User: A tyrosine sits amid charged side chains in the binding site of this target, an FCP1 homology domain-containing protein from Spirochaetia.

Target sequence: MKLVFDMDNTLSDDFGNKLRPGIKPLLERLKKEGHSLILWTNSGRARAIEILKRNELYEFFDTRIYREDYDPENKKLMKDISLIQADILIDDDPAEIAFNQKNKQKAILVKAYRGKEVETDEEETLKIYKAIQKVNKPFWLF

Starting minibinder: GLSQADEDAVRAYYERRGEERSVEVPREYRRRDAAARRRGASGGELLALKIATIRKLDKIFSEEVDKLMPMLARLRALLA

The two are predicted to dock like this:
């Protein structure tokens, strides 16, 4: 599947200083299972690239979409994943999730990560993985 | 200590990369997009062109960031 990840408060805290516990193993596992990973962030290109490289996340993504690519005039345009033929959005912003669900796209709301290293954040990563597996599992195979 | 020639080379590098990402790449994209639309290209073909352009910009910016990473790391240490 094509999986779209937000960056801020999904992969990392507000400043790219701490990664959500368990997020790097999750991305590694999804790549190993054959998923295509796409980054889609409202962050500016230079800031996002620096954060991704500093945290060794840059190479996980086949494509990276930054604010300048989809919302260059900063008009608060929504991340419509149907425009890139993606399967699932993973994002902490309830408005992005609601927009895509209304547009009949699969979307997983994650708890915004703000830099705390608590057990519940590892549970959030497991929840994300299980939700992805439910979409990936063909029901016609029982 | 960088010599004047070394400073000029660094400046020329970033000026060239800026021209590529801000002028040349967008101009080529607009030309190809307009041509594709005149041929009646599908939505899928237009999307593929846009994604390819994004990846090309991404590569240029990625290389610029790589050259600045040591300085950025030092600045973060000073501001911590």
């Amino acid at each position: 599947m094509k999986l779209v990840f937000d960056m801020d408060n999904t992969l990392s805290d507000d400043f790219g200083n701490k990664l959500r516990p368990g997020i790097k193993p999750l991305l590694e596992r999804l790549k190993k299972e054959g998923h295509s990973l796409i980054l889609w962030t409202n962050s500016g290109r230079a800031r996002a690239i620096e954060i991704l490289k500093r945290n060794e996340l840059y190479e996980f993504f086949d494509t990276r979409i930054y604010r300048e690519d989809y919302d260059p005039e900063n008009k608060k345009l929504m991340k419509d994943i149907s425009l890139i033929q993606a399967d699932i959005l993973i994002d902490d912003d309830p408005a992005e999730i609601a927009f895509n669900q209304k547009n009949k796209q699969k979307a997983i709301l994650v708890k915004a990560y703000r830099g705390k290293e608590v057990e519940t954040d590892e549970e959030e990563t497991l929840k994300i993985y299980k939700a992805i597996q439910k979409v990936n599992k063909p029901f016609w195979l029982f | 200590g960088l010599s004047q020639a070394d400073e000029d080379a660094v400046r020329a590098y970033y000026e060239r990369r800026g021209e590529e990402r801000s002028v040349e790449v967008p101009r080529e994209y607009r030309r190809r997009d307009a041509a594709a639309r005149r041929r009646g290209a599908s939505g899928g073909e237009l999307l593929a062109l846009k994604i390819a352009t994004i990846r090309k910009l991404d590569k240029i910016f990625s290389e610029e960031v790589d050259k600045l990473m040591p300085m950025l790391a030092r600045l973060r240490a000073l501001l911590a």

How do they meet?

Model: The binder's second helix, where all the mutations lie, runs across that tyrosine, the target's Tyr58. Every structure here is computed, and each effect comes from comparing predicted interfaces rather than from measurement.

User: Would the Arg76Val variant bind better or worse than the starting design?

Model: Worse, by prediction. The binder's Arg76 forms a salt bridge with the target's Glu50, though it lies near the like-charged Arg54. Valine cannot make that bridge, and the variant has no reliable pose to inspect. Arg76 stays.

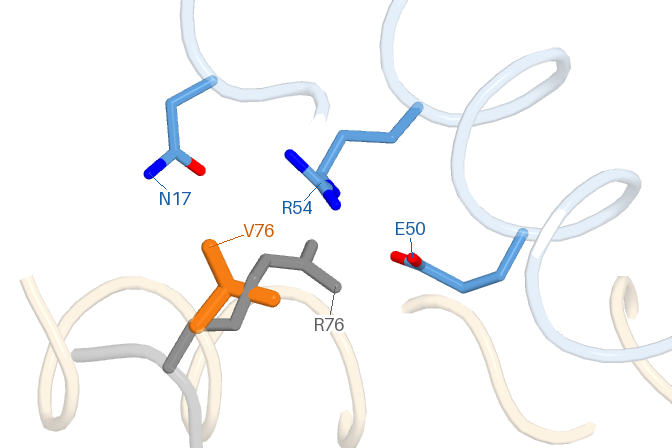
Arg76Val near the target's Asn17, Glu50 and Arg54, with the old side chain gray, the new one orange and target residues blue. Dashes in these pictures mark polar contacts in a single prediction; the discussion ignores those that don't recur across predictions.

User: Tell me what Thr53His with Arg74Leu does to affinity.

Model: It raises predicted affinity, making this the working design. Neither position touches the target consistently, before or after, so contacts don't explain the gain, and neither mutation can take the credit alone.

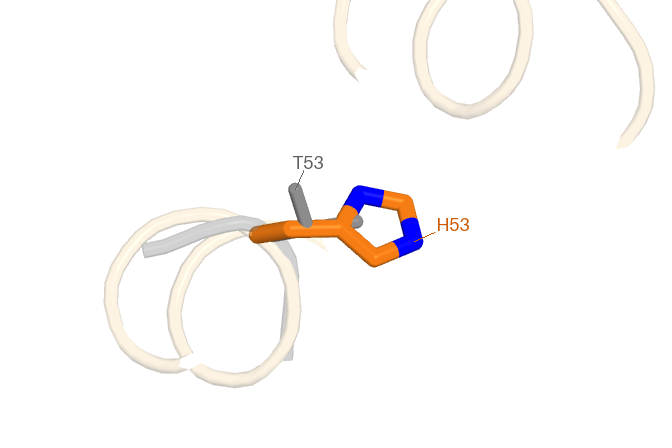
Thr53His, with no target residue close enough to draw.

User: What would you expect Asp58Val to do to binding strength?

Model: Probably weaken it greatly. The binder's Asp58 hydrogen-bonds to the target's Tyr58 and Tyr66 and forms a salt bridge with Arg64, resting against all three. Valine offers neither charge nor hydrogen bonding, which may be why no dependable pose emerges. Asp58 stays.

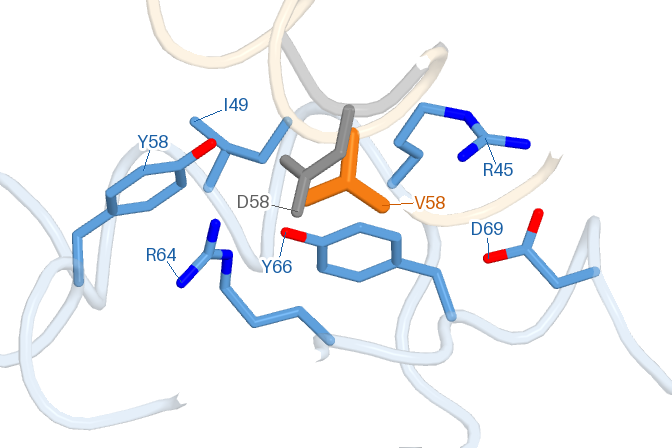
Asp58Val, laid onto the earlier pose, near the target's Tyr58, Arg64 and Tyr66.

User: Does binding survive Leu47Phe with Leu57Tyr intact?

Model: No, it is predicted to weaken sharply, so both are dropped. Leu47 lies against the target's Ile84 and Gln85, while phenylalanine meets Leu83 and Ile84. Tyrosine presses on the target's Arg45, which Leu57 only grazes. The rings may be too bulky, but their effects can't be separated.

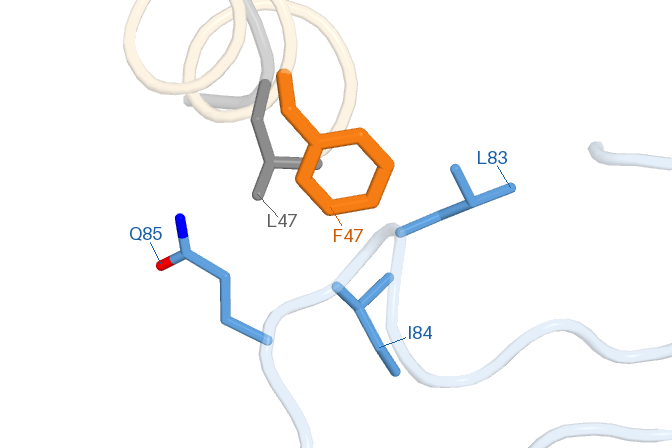
Leu47Phe beside the target's Leu83, Ile84 and Gln85.

User: Would Arg55Gln bind better or worse than the working design?

Model: Neither; the prediction is about the same. Like arginine, glutamine hydrogen-bonds to the target's Thr63 and the backbone of Asp62, suggesting that those bonds matter more than charge. The working design keeps Arg55.

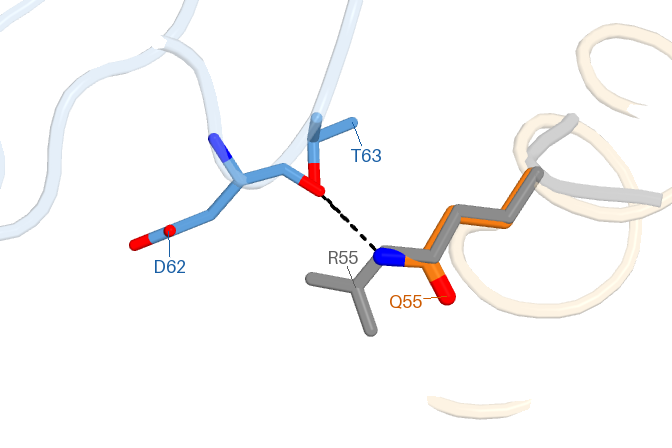
Arg55Gln beside the target's Asp62 and Thr63.

User: What does Leu68Met do to affinity?

Model: It raises computed affinity substantially, and joins the working design. Leu68 has no lasting contact, whereas the longer, flexible methionine reaches the target's Glu50, plausibly lying along its carbon stem. The binder's Arg11, on the first helix, also gains a salt bridge to Glu50, Leu57 settles against the target's Arg45, and Arg76 leaves the target's like-charged Arg54.

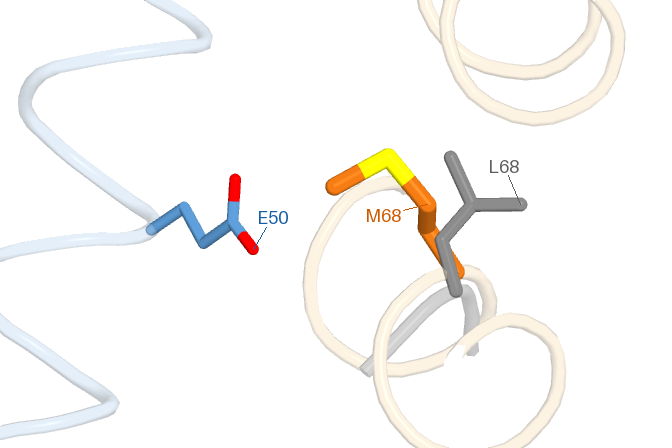
Leu68Met beside the target's Glu50.

User: What would you expect from Met69Arg?

Model: Probably much weaker binding, so Met69 stays. Methionine rests against the target's Lys53 and Arg54, while arginine hardly reaches them, perhaps repelled by their positive charges. The binder's Arg11 and Met68 also lose Glu50, and its Ser62 loses a hydrogen bond to the target's Tyr58.

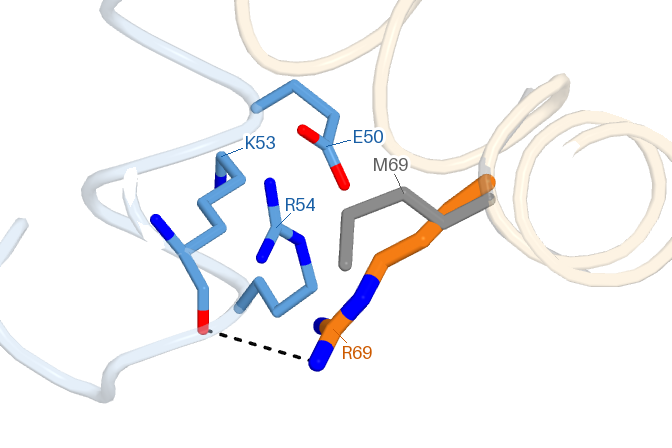
Met69Arg near the target's Glu50, Lys53 and Arg54.

User: Does binding survive Ile51Gln?

Model: No, the predicted loss is large. Ile51 sits against the target's Thr63, but with glutamine the binder adopts a different pose, placing this residue against the target's Asn42 and Lys76. The nonpolar contact may help hold the helix in place. Ile51 is retained.

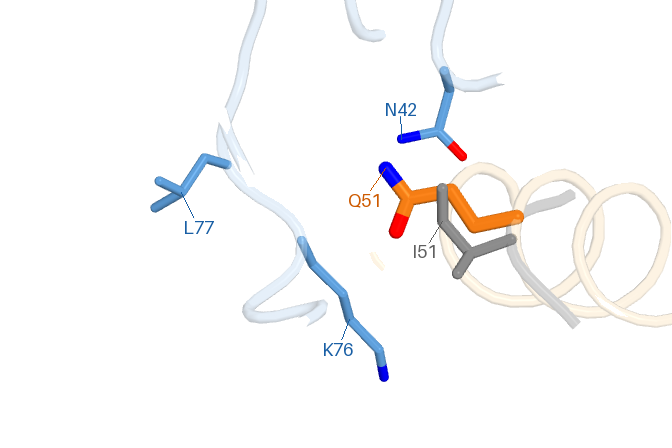
Ile51Gln, with the old binder laid onto the new pose, near the target's Asn42, Lys76 and Leu77.

User: Would Asp58Met bind better or worse than the working design?

Model: Far worse, as modelled, and it is discarded. As with valine, no trustworthy pose appears. Two differently shaped nonpolar side chains fare alike, suggesting that the target's Tyr58, Arg64 and Tyr66 need aspartate's polar bonds.

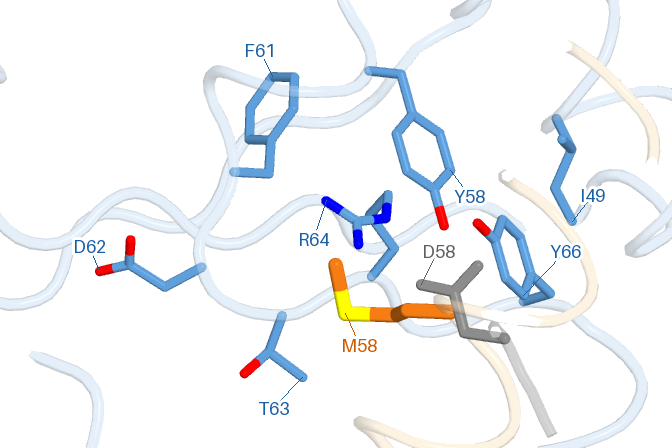
Asp58Met, laid onto the earlier pose, near the target's Tyr58, Arg64 and Tyr66.

User: Tell me what Leu57Asp with Phe61Leu does to affinity.

Model: It lowers predicted affinity steeply, so neither is kept. Both original residues lean on the target's Arg45. Aspartate forms a salt bridge with it but approaches the target's like-charged Asp69, while Leu61 touches the target's Arg45, Ala46 and Ile49. The binder's Asp58 also stops packing against Arg64. Either mutation could be responsible.

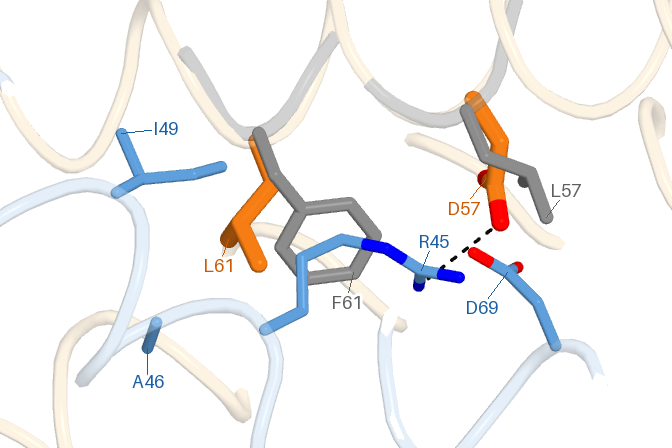
Phe61Leu and Leu57Asp near the target's Arg45, Ala46, Ile49 and Asp69.

User: What might Gly43Glu do to binding strength?

Model: It is expected to strengthen it, and is carried forward. Neither residue makes a steady target contact. Elsewhere, the binder's Val65 gains contact with the target's Lys53, while Arg11 nears the like-charged Arg54. Glutamate suits a helix better than glycine, so the benefit may be indirect.

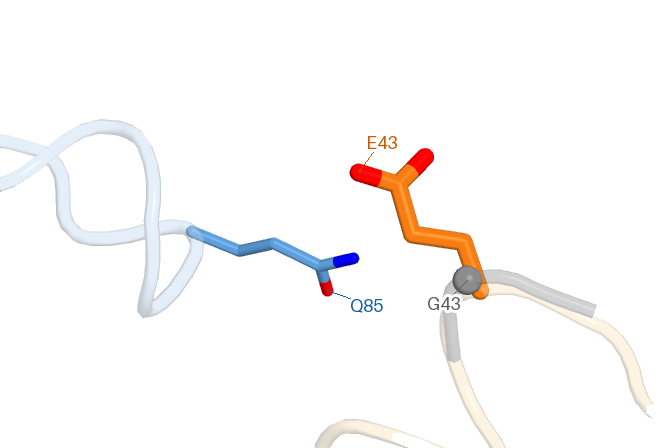
Gly43Glu near the target's Gln85.

User: Does binding survive Ile54Tyr with Met69Lys intact?

Model: No, it weakens in the prediction, and both are set aside. Tyrosine keeps Ile54's contact with the target's Asp69 and adds Ile65. Lysine only brushes the target's Lys53 and Arg54, where methionine now lies against both and Glu50. That echoes Met69Arg, though tyrosine may contribute too.

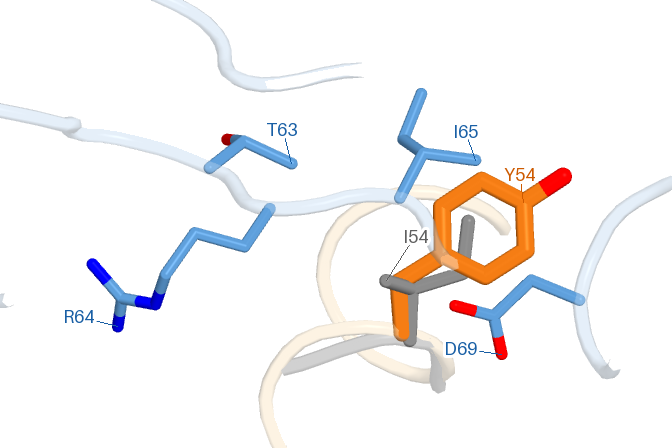
Ile54Tyr near the target's Thr63, Arg64, Ile65 and Asp69.

User: Would Met69Phe bind better or worse than the working design?

Model: Neither; it is predicted to be about level, so Met69 remains. Phenylalanine covers the same target residues, Glu50, Lys53 and Arg54, suggesting that another large nonpolar side chain can serve.

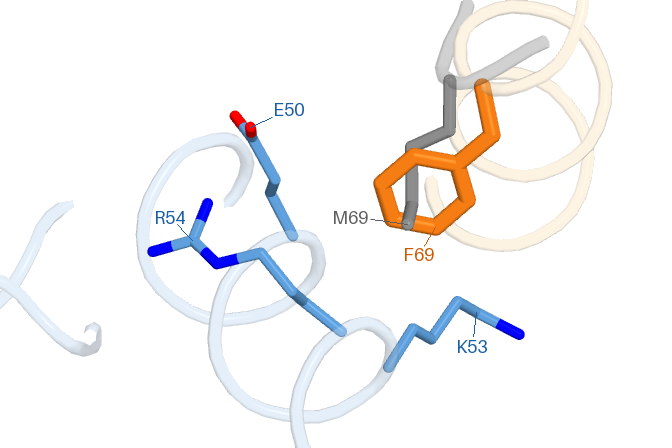
Met69Phe beside the target's Glu50, Lys53 and Arg54.

User: What does Leu47Glu with Met69Phe do to affinity?

Model: It lowers modelled affinity, and the pair is dropped. Glutamate keeps leucine's contacts with the target's Ile84 and Gln85, adding a hydrogen bond to Gln85 and a salt bridge to Lys2. Phe69 loses the target's Arg54. Since Met69Phe alone changes little, Leu47Glu is the likelier cause, perhaps because the new bonds don't repay the cost of partly burying a charge.

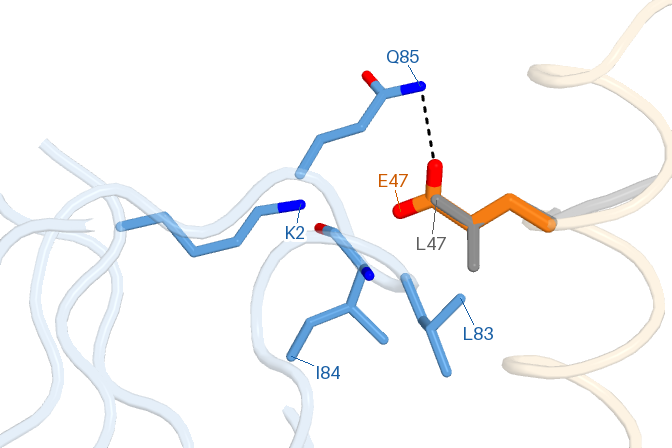
Leu47Glu near the target's Lys2, Leu83, Ile84 and Gln85.

User: What would you expect Met68Arg to do to binding?

Model: Probably weaken it, so Met68 stays. Arginine trades methionine's packing against the target's Glu50 for a salt bridge, and the binder's Met69 loses touch with Glu50. Close packing seems worth more here than a charge pair.

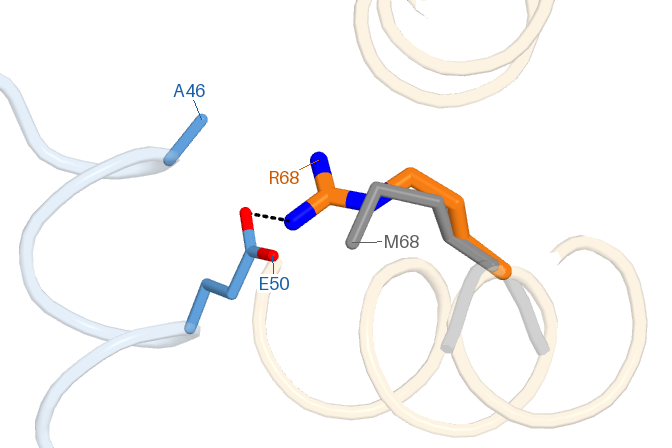
Met68Arg near the target's Ala46 and Glu50.

User: Does binding survive Ile54Ser intact?

Model: No, a large drop is predicted, and Ile54 stays. Serine replaces packing against the target's Asp69 with hydrogen bonds to Asp69 and Arg45. Meanwhile, the binder's Ile51 loses Thr63 and Leu47 loses Gln85, suggesting that isoleucine's bulk helps seat this stretch of helix.

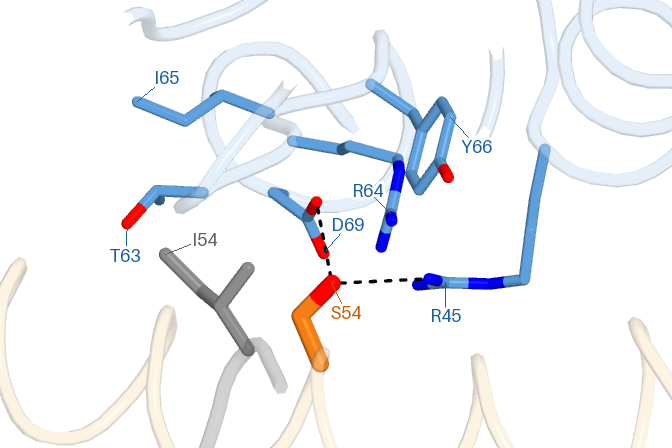
Ile54Ser near the target's Arg45, Thr63 and Asp69.

User: Which design comes out best?

Model: The one carrying Gly43Glu, Thr53His, Leu68Met and Arg74Leu, with a confidently modelled interface and far better predicted binding than the start.

Its sequence: GLSQADEDAVRAYYERRGEERSVEVPREYRRRDAAARRRGASEGELLALKIAHIRKLDKIFSEEVDKMMPMLALLRALLA

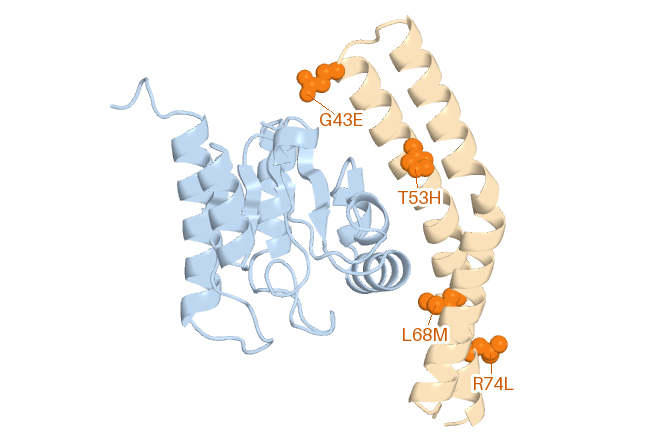
The final complex, with the target pale blue, the binder pale orange and side chains that differ from the start as orange spheres.

User: What does this target want from a binder?

Model: The predictions favor aspartate at binder position 58, facing the target's Tyr58, Arg64 and Tyr66, with nonpolar packing on either side. One flank uses the binder's Leu47, Ile51 and Ile54. The other uses methionine at 68 and methionine or phenylalanine at 69, over the target's Glu50, Lys53 and Arg54. Binder position 55 takes a hydrogen bond donor, arginine or glutamine. The binder's Leu57 and Phe61 against the target's Arg45 look worth keeping, though each is changed only in a pair.

The predictions disfavor a nonpolar residue at binder position 58, a positive charge at 68 or 69, valine at 76, and polar replacements at 51, 54 and probably 47, even when these add hydrogen bonds or salt bridges.